# Designing a minibinder for YedF

The target is the sulfurtransferase-like selenium metabolism protein YedF from Syntrophothermus.

Target sequence: MERIVDARDLSGVLTPSLSPVEQAVLLVTGRTLGRGEEDLGKKLMRSFLFNLSQREGVVKTIVLINSGVLLAIEGSDVVEYLMTLERSGVEVLSCNACLDYYRVREKLMVGTVTNMYNVIDLLANAYKVITV

Starting binder: DEEEEEKLRRMFVLVERMLKKAKELARKNPDYPKEAERIIKLFLVILKRIKKGKVDIGQVERNIKYILRKNPLQEDYRKLLEEFLEEAKEIKDA

Here is the predicted structure of the unmutated complex.
Amino acid sequence: MERIVDARDLSGVLTPSLSPVEQAVLLVTGRTLGRGEEDLGKKLMRSFLFNLSQREGVVKTIVLINSGVLLAIEGSDVVEYLMTLERSGVEVLSCNACLDYYRVREKLMVGTVTNMYNVIDLLANAYKVITV
Amino acid sequence: DEEEEEKLRRMFVLVERMLKKAKELARKNPDYPKEAERIIKLFLVILKRIKKGKVDIGQVERNIKYILRKNPLQEDYRKLLEEFLEEAKEIKDA
């Protein structure tokens, strides 16, 4: 089956799965995926991050805020998934005020620290934001 | 402050040397391409943080110790990470 080509395709831009401009910023607002039962939400977040770590090019940046910063500290059951994502080129960012609230700054295992000003800038300039 | 800048400079030199060693190991022994890629990408991440002024030596040490504990590595790559840890500790404690 032949693909139909239009004038935009003639620009010389070639896109494999997702170009860097199409890759999402993932905003993680807590340690659980969704609202409801905490145990289920933790299992869902683990499953989400595992599957995300197996797929390159979906996200370019992961921003962790609120209890989401707890995913990136020592003892977290998802830290390996975040490390895999970081090695593949994904920038992982943890909110400084959140790390301070939980008193876990010295336990940060993956990524770097950011602040709310930078988070707003990232979200405002993102092609796509996925919030979980 | 002046000592923190010196530590960053020393970390930069260390990470660049480790990256060169990792690339040479990959060339000499191509039987472990996934391990080579993992280790090279690790040092590239650290180097990127240093260039942005965002490196935390303690975090880097925790990360490397985690990798050594949880992953069976080919001996040359294991020794490379152990060498890095020794030198990074000397920089941090200086």

All structures here are predicted, and every binding outcome is computed from them rather than measured.

## Helices 2 and 3 of the binder

What is the expected effect of changing the binder's Arg38 to Pro, Val45 to Ala, Arg49 to Phe and Tyr66 to Gln? Binding should weaken, and no reliable complex emerges. The arginines had formed salt bridges with target Glu80 and Glu86, while Tyr66 covered target Val79, Met83 and Met109. Proline may also disrupt helix 2.

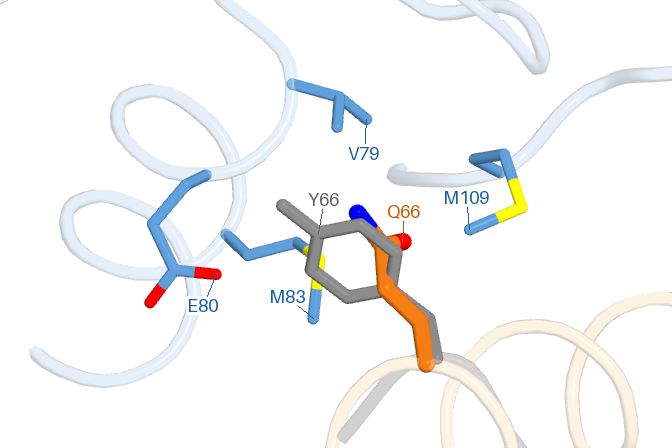
Tyr66 to Gln, overlaid on the earlier pose near target Met83 and Met109, with the old side chain gray, the new orange and the target blue. The close-ups each come from a single predicted structure, whose polar contacts are dashed; the text follows the consensus of the predictions, so the two can differ.

Should Lys41 to Tyr, Arg49 to Lys, Lys54 to Asp and Arg62 to Glu bind worse than the parent sequence, the best design so far? Yes, it is predicted to, and its placement is uncertain. Arg62 had hydrogen-bonded to the backbone of target Glu106 and Leu108, which glutamate's side chain cannot do as a donor.

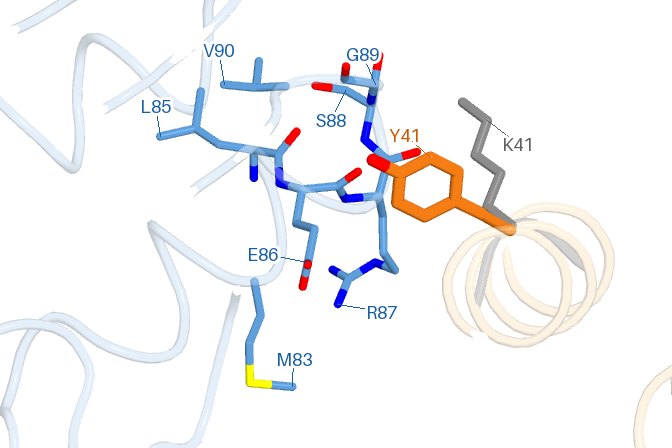
Lys41 to Tyr, overlaid on the earlier pose near target Glu86 and Arg87.

What is the verdict on Arg38 to Gln, Lys41 to Ile, Arg49 to Tyr and Gln59 to Trp? Detrimental in the prediction, with no dependable pose. Both arginine salt bridges become impossible, and tryptophan may crowd the spot where Gln59 bonded to target Gly111's backbone.

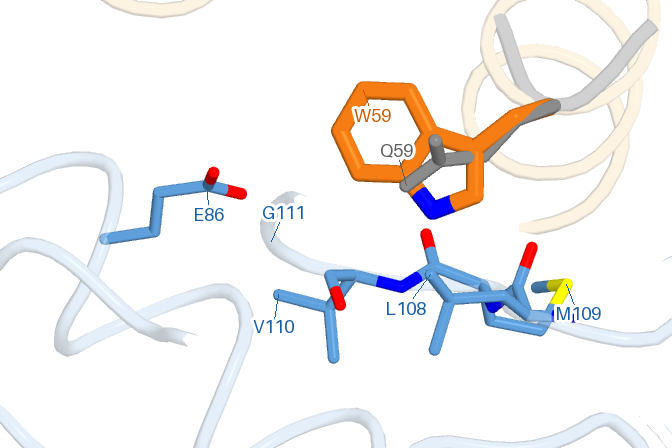
Gln59 to Trp, overlaid on the earlier pose near target Met109 and Gly111.

How does a mutant with Lys41 to Asp and Arg49 to Lys compare? It is predicted to bind far more tightly and becomes the parent sequence. Asp41 lies against target Arg87, as lysine did, plausibly replacing repulsion with attraction. Lys49 keeps the salt bridge to target Glu86 and touches Gly111 as well as Thr112. Either change could be responsible.

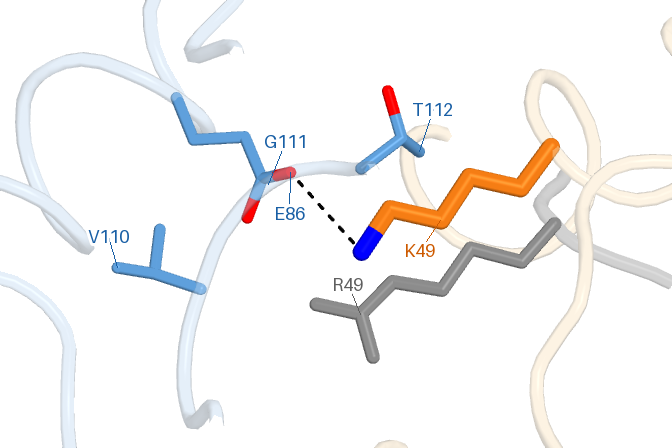
Arg49 to Lys beside target Glu86, Gly111 and Thr112.

## Around the target's methionines

What should we expect from Leu42 to Met, Asn63 to Gln and the binder's own Glu86 to Lys? Stronger predicted binding, so all three carry forward. The longer Gln63 keeps the hydrogen bond to target Met109's backbone and also reaches Met83, which may help. Tyr66 gains a hydrogen bond to target Glu80. Met42 only grazes the target, and Lys86 makes no lasting contact.

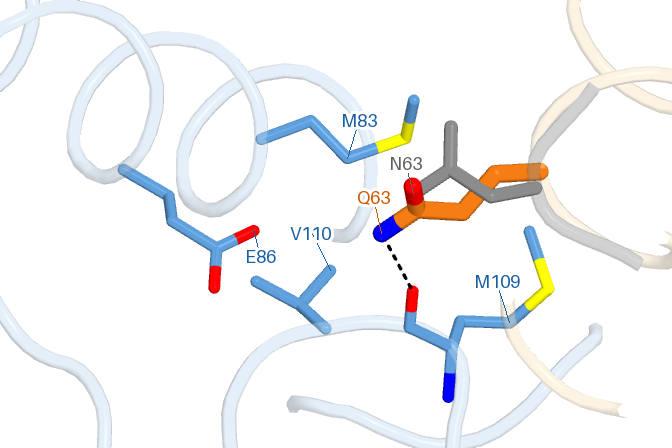
Asn63 to Gln beside target Met83 and Met109.

Would Lys54 to Arg, Tyr66 to Trp and Ile67 to Asp bind worse? Yes, far worse in the model. Trp66 still covers the target's methionines but loses the bond to Glu80, and Asp67 gives up isoleucine's contact with target Met83. The binder shifts, pulling Arg38 and Asp41 off target Arg87. A charge probably suits this greasy patch poorly.

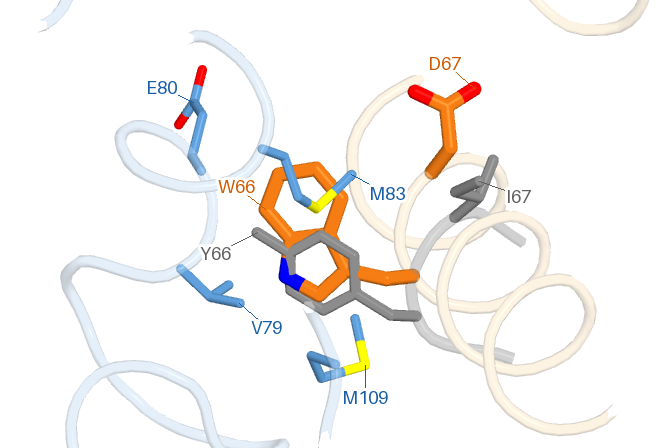
Tyr66 to Trp and Ile67 to Asp near target Met83 and Met109.

How do Arg38 to Tyr, Gln59 to Trp and Gln63 to Tyr fare? They are predicted to be highly detrimental, leaving no convincing complex. The glutamines had bonded to the backbone of target Gly111 and Met109, and bulky rings may not fit there.

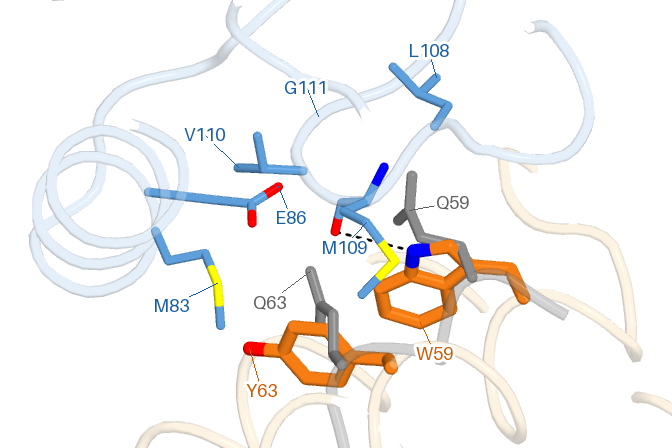
Gln59 to Trp and Gln63 to Tyr near target Met83, Met109 and Gly111.

## Facing target Arg87 and the nearby loop

How does binding compare after Arg38 to Gln, Asp41 to Gln and Arg62 to Tyr? It is modelled as much weaker, without a trustworthy pose. The mutant removes both the negative charge beside target Arg87 and the arginine that gripped the target's loop backbone.

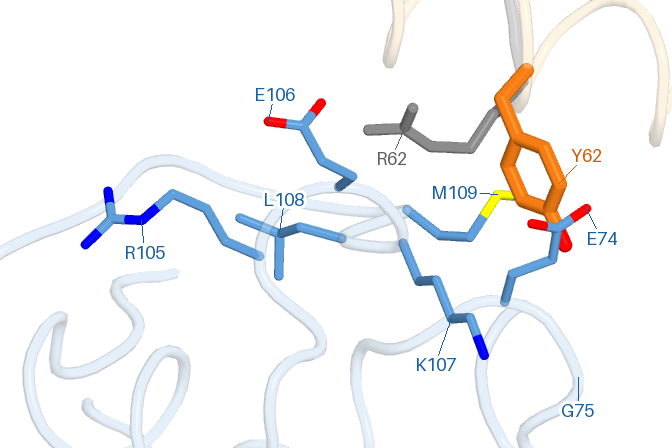
Arg62 to Tyr, overlaid on the earlier pose near target Glu106 to Met109.

What effect should Arg38 to Met and Lys52 to Asn have? Essentially none on predicted binding, so the parent sequence stays. Met38 still rests on target Arg87, and losing the salt bridge to Glu80 may be offset by losing a like-charge pairing. Asn52 drops only a faint contact with target Glu91.

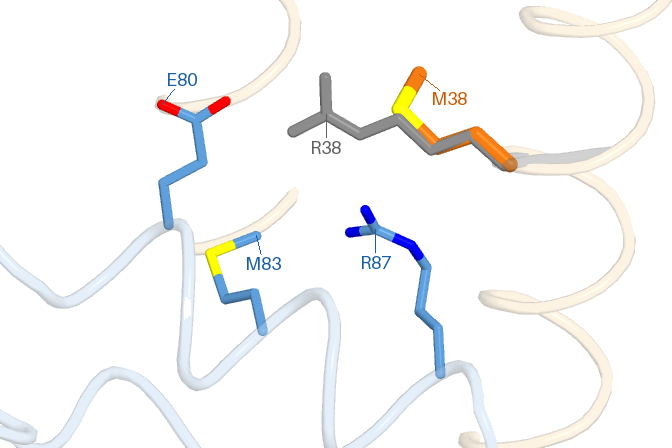
Arg38 to Met beside target Glu80 and Arg87.

## The binder's outer positions and its contact face

Should Glu4 to Arg, Glu24 to Arg and Ala88 to Val bind worse? No, this mutant is expected to bind better and becomes the parent sequence. These positions in helices 1 and 4 make no steady target contact before or after, so contacts do not explain the gain.

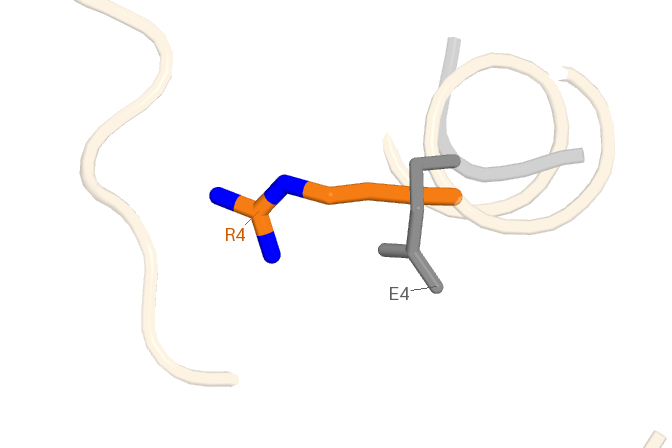
Glu4 to Arg, with no target residue close enough to draw.

What is the verdict on Arg38 to Tyr, Asp41 to Asn and Arg62 to Gln? Strongly detrimental, by prediction, with the docking unresolved. Asparagine lacks aspartate's charge beside target Arg87, and glutamine may be too short to reproduce Arg62's backbone bonds.

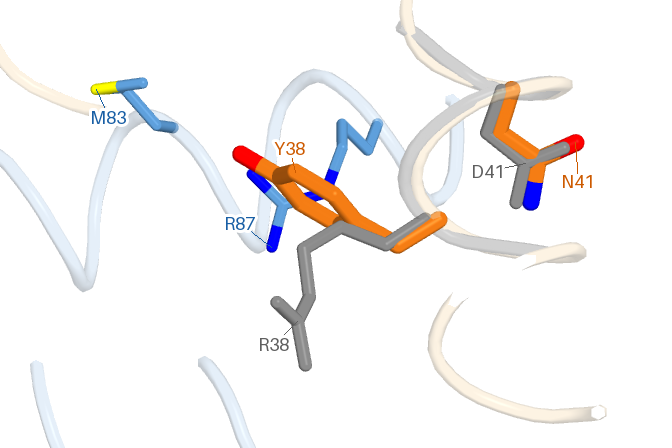
Arg38 to Tyr and Asp41 to Asn, overlaid on the earlier pose near target Met83 and Arg87.

How does a mutant with Asp41 to Trp, Arg62 to Ile, Gln63 to Tyr and Tyr66 to Trp bind? Far more weakly, the model suggests, and it finds no settled position. Isoleucine's side chain cannot hydrogen-bond to the target's loop, and three larger rings may crowd the area around target Met83 and Arg87.

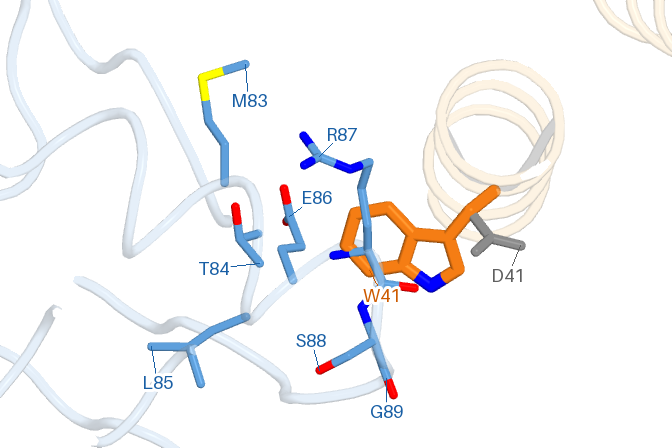
Asp41 to Trp, overlaid on the earlier pose near target Met83 and Arg87.

What is expected of Asp41 to Leu, Met42 to Gln and Lys54 to Phe? About the same predicted binding, so none is kept. Leu41 still touches target Arg87, Gln42 gains a hydrogen bond to it, and Phe54 only brushes target Thr112. The binder shifts, letting Gln63 bond to target Glu86. These gains may compensate for the lost charge, so aspartate is not indispensable.

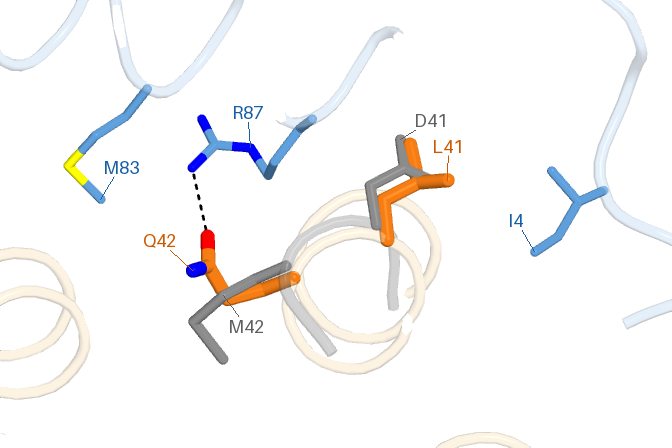
Asp41 to Leu and Met42 to Gln beside target Met83 and Arg87.

Would Arg38 to Gln, Lys49 to Arg and Arg62 to Gln bind worse? Yes, much worse by prediction, with no credible pose. Arginine at 49 paired with target Glu86 in the starting binder, so losing Arg62's backbone bonds seems the likelier cause.

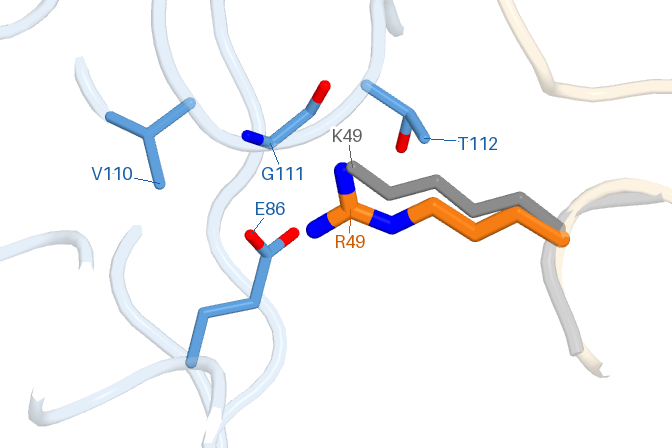
Lys49 to Arg, overlaid on the earlier pose near target Glu86 and Thr112.

How do Val13 to Lys, Lys21 to Arg, Glu37 to Lys and Arg38 to Met fare? They are predicted to be beneficial, and all are kept. Only position 38 has steady target contact. In this parent sequence Arg38 no longer bridged to target Glu80, so methionine may relieve repulsion from Arg87 at little cost, though its share is uncertain. Lys54 settles against target Thr112, while Tyr66 loses its bond to Glu80.

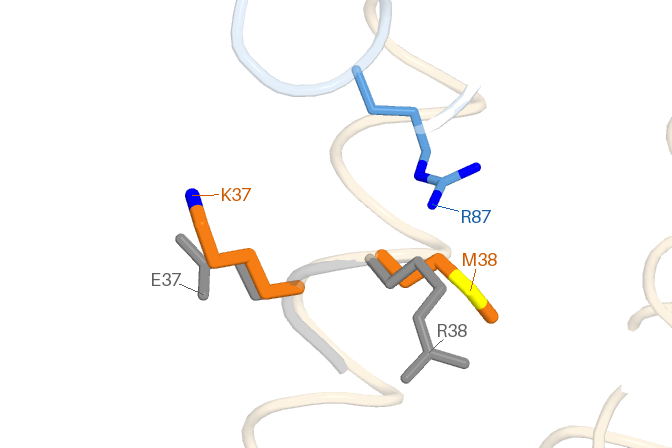
Arg38 to Met and Glu37 to Lys near target Arg87, with the old binder overlaid on the new pose.

## Binder positions 54, 62 and 66

How does binding compare with Lys54 to Leu, Val60 to Thr and Tyr66 to Phe? It is predicted to match the parent sequence, which stays. Leu54 keeps the contact with target Thr112, and position 60 has no steady contact either way. Phe66 covers target Glu80, Met83 and Met109 as tyrosine did, suggesting the hydroxyl is dispensable.

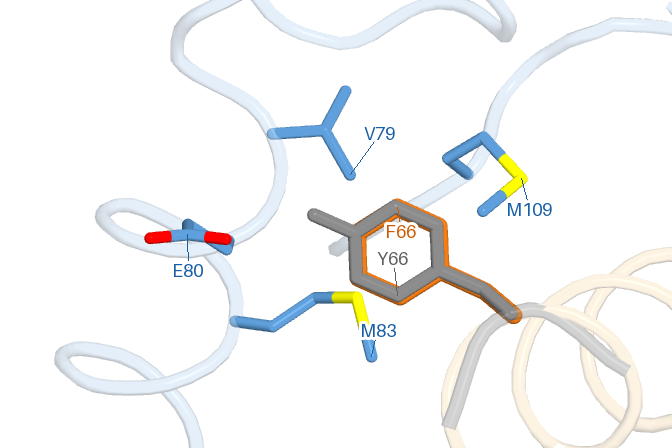
Tyr66 to Phe beside target Glu80, Met83 and Met109.

What should Pro33 to Ala, Ala36 to Gly and Tyr66 to Phe do? Little to predicted binding, and they are not adopted. Positions 33 and 36 stay off the interface, and Phe66 again preserves the ring's contacts. Lys54 slips off target Thr112 without evident cost.

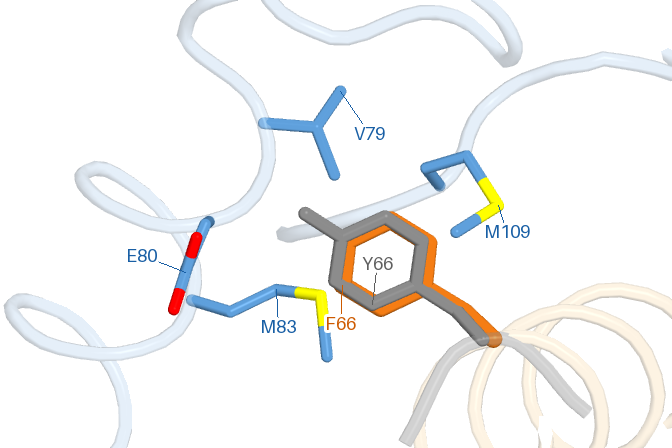
Tyr66 to Phe near target Val79, Met83 and Met109.

Should Glu5 to Tyr, Lys52 to Gln, Lys54 to Glu and Arg62 to Pro bind worse? Yes, far worse in the prediction, and no reliable complex forms. Proline cannot supply Arg62's hydrogen bonds and may kink helix 3. The other positions had little contact beyond Lys54 against target Thr112.

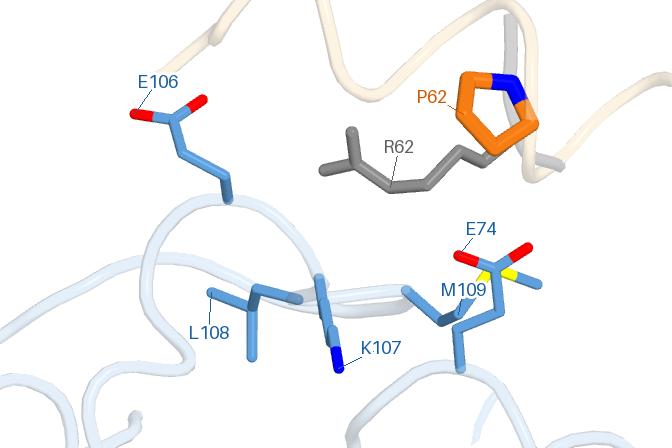
Arg62 to Pro, overlaid on the earlier pose near target Glu106 to Met109.

## What this target wants

The best design is the mutant that added Lys13, Arg21, Lys37 and Met38. It has a confidently modelled interface and is predicted to bind far better than the starting binder.

Final binder: DEEREEKLRRMFKLVERMLKRAKRLARKNPDYPKEAKMIIDMFLVILKKIKKGKVDIGQVERQIKYILRKNPLQEDYRKLLEEFLKEVKEIKDA

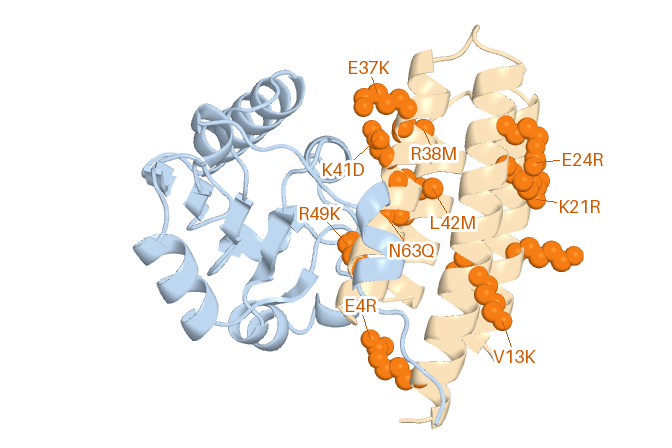
The final complex, with the target pale blue, the binder pale orange and side chains that differ from the start as orange spheres.

On helix 3, the predictions favor Gln59, Arg62 and Gln63, whose polar side chains can bond to the target's loop backbone between Glu106 and Gly111. Every mutant that replaced Arg62 lost its dependable pose, although each carried other changes too. The patch formed by target Met83 and Met109 suits tyrosine or phenylalanine at 66, with nonpolar Ile67 against Met83.

On helix 2, they favor Lys49 paired with target Glu86, Val45 resting on that glutamate, and uncharged Met38 with acidic Asp41 facing target Arg87. Position 54 is more permissive.

The predictions discourage positive charge facing target Arg87, bulky rings at 59 or 63, tryptophan at 66 combined with aspartate at 67, and proline at helical contact positions. These preferences are inferred from changes made in combination.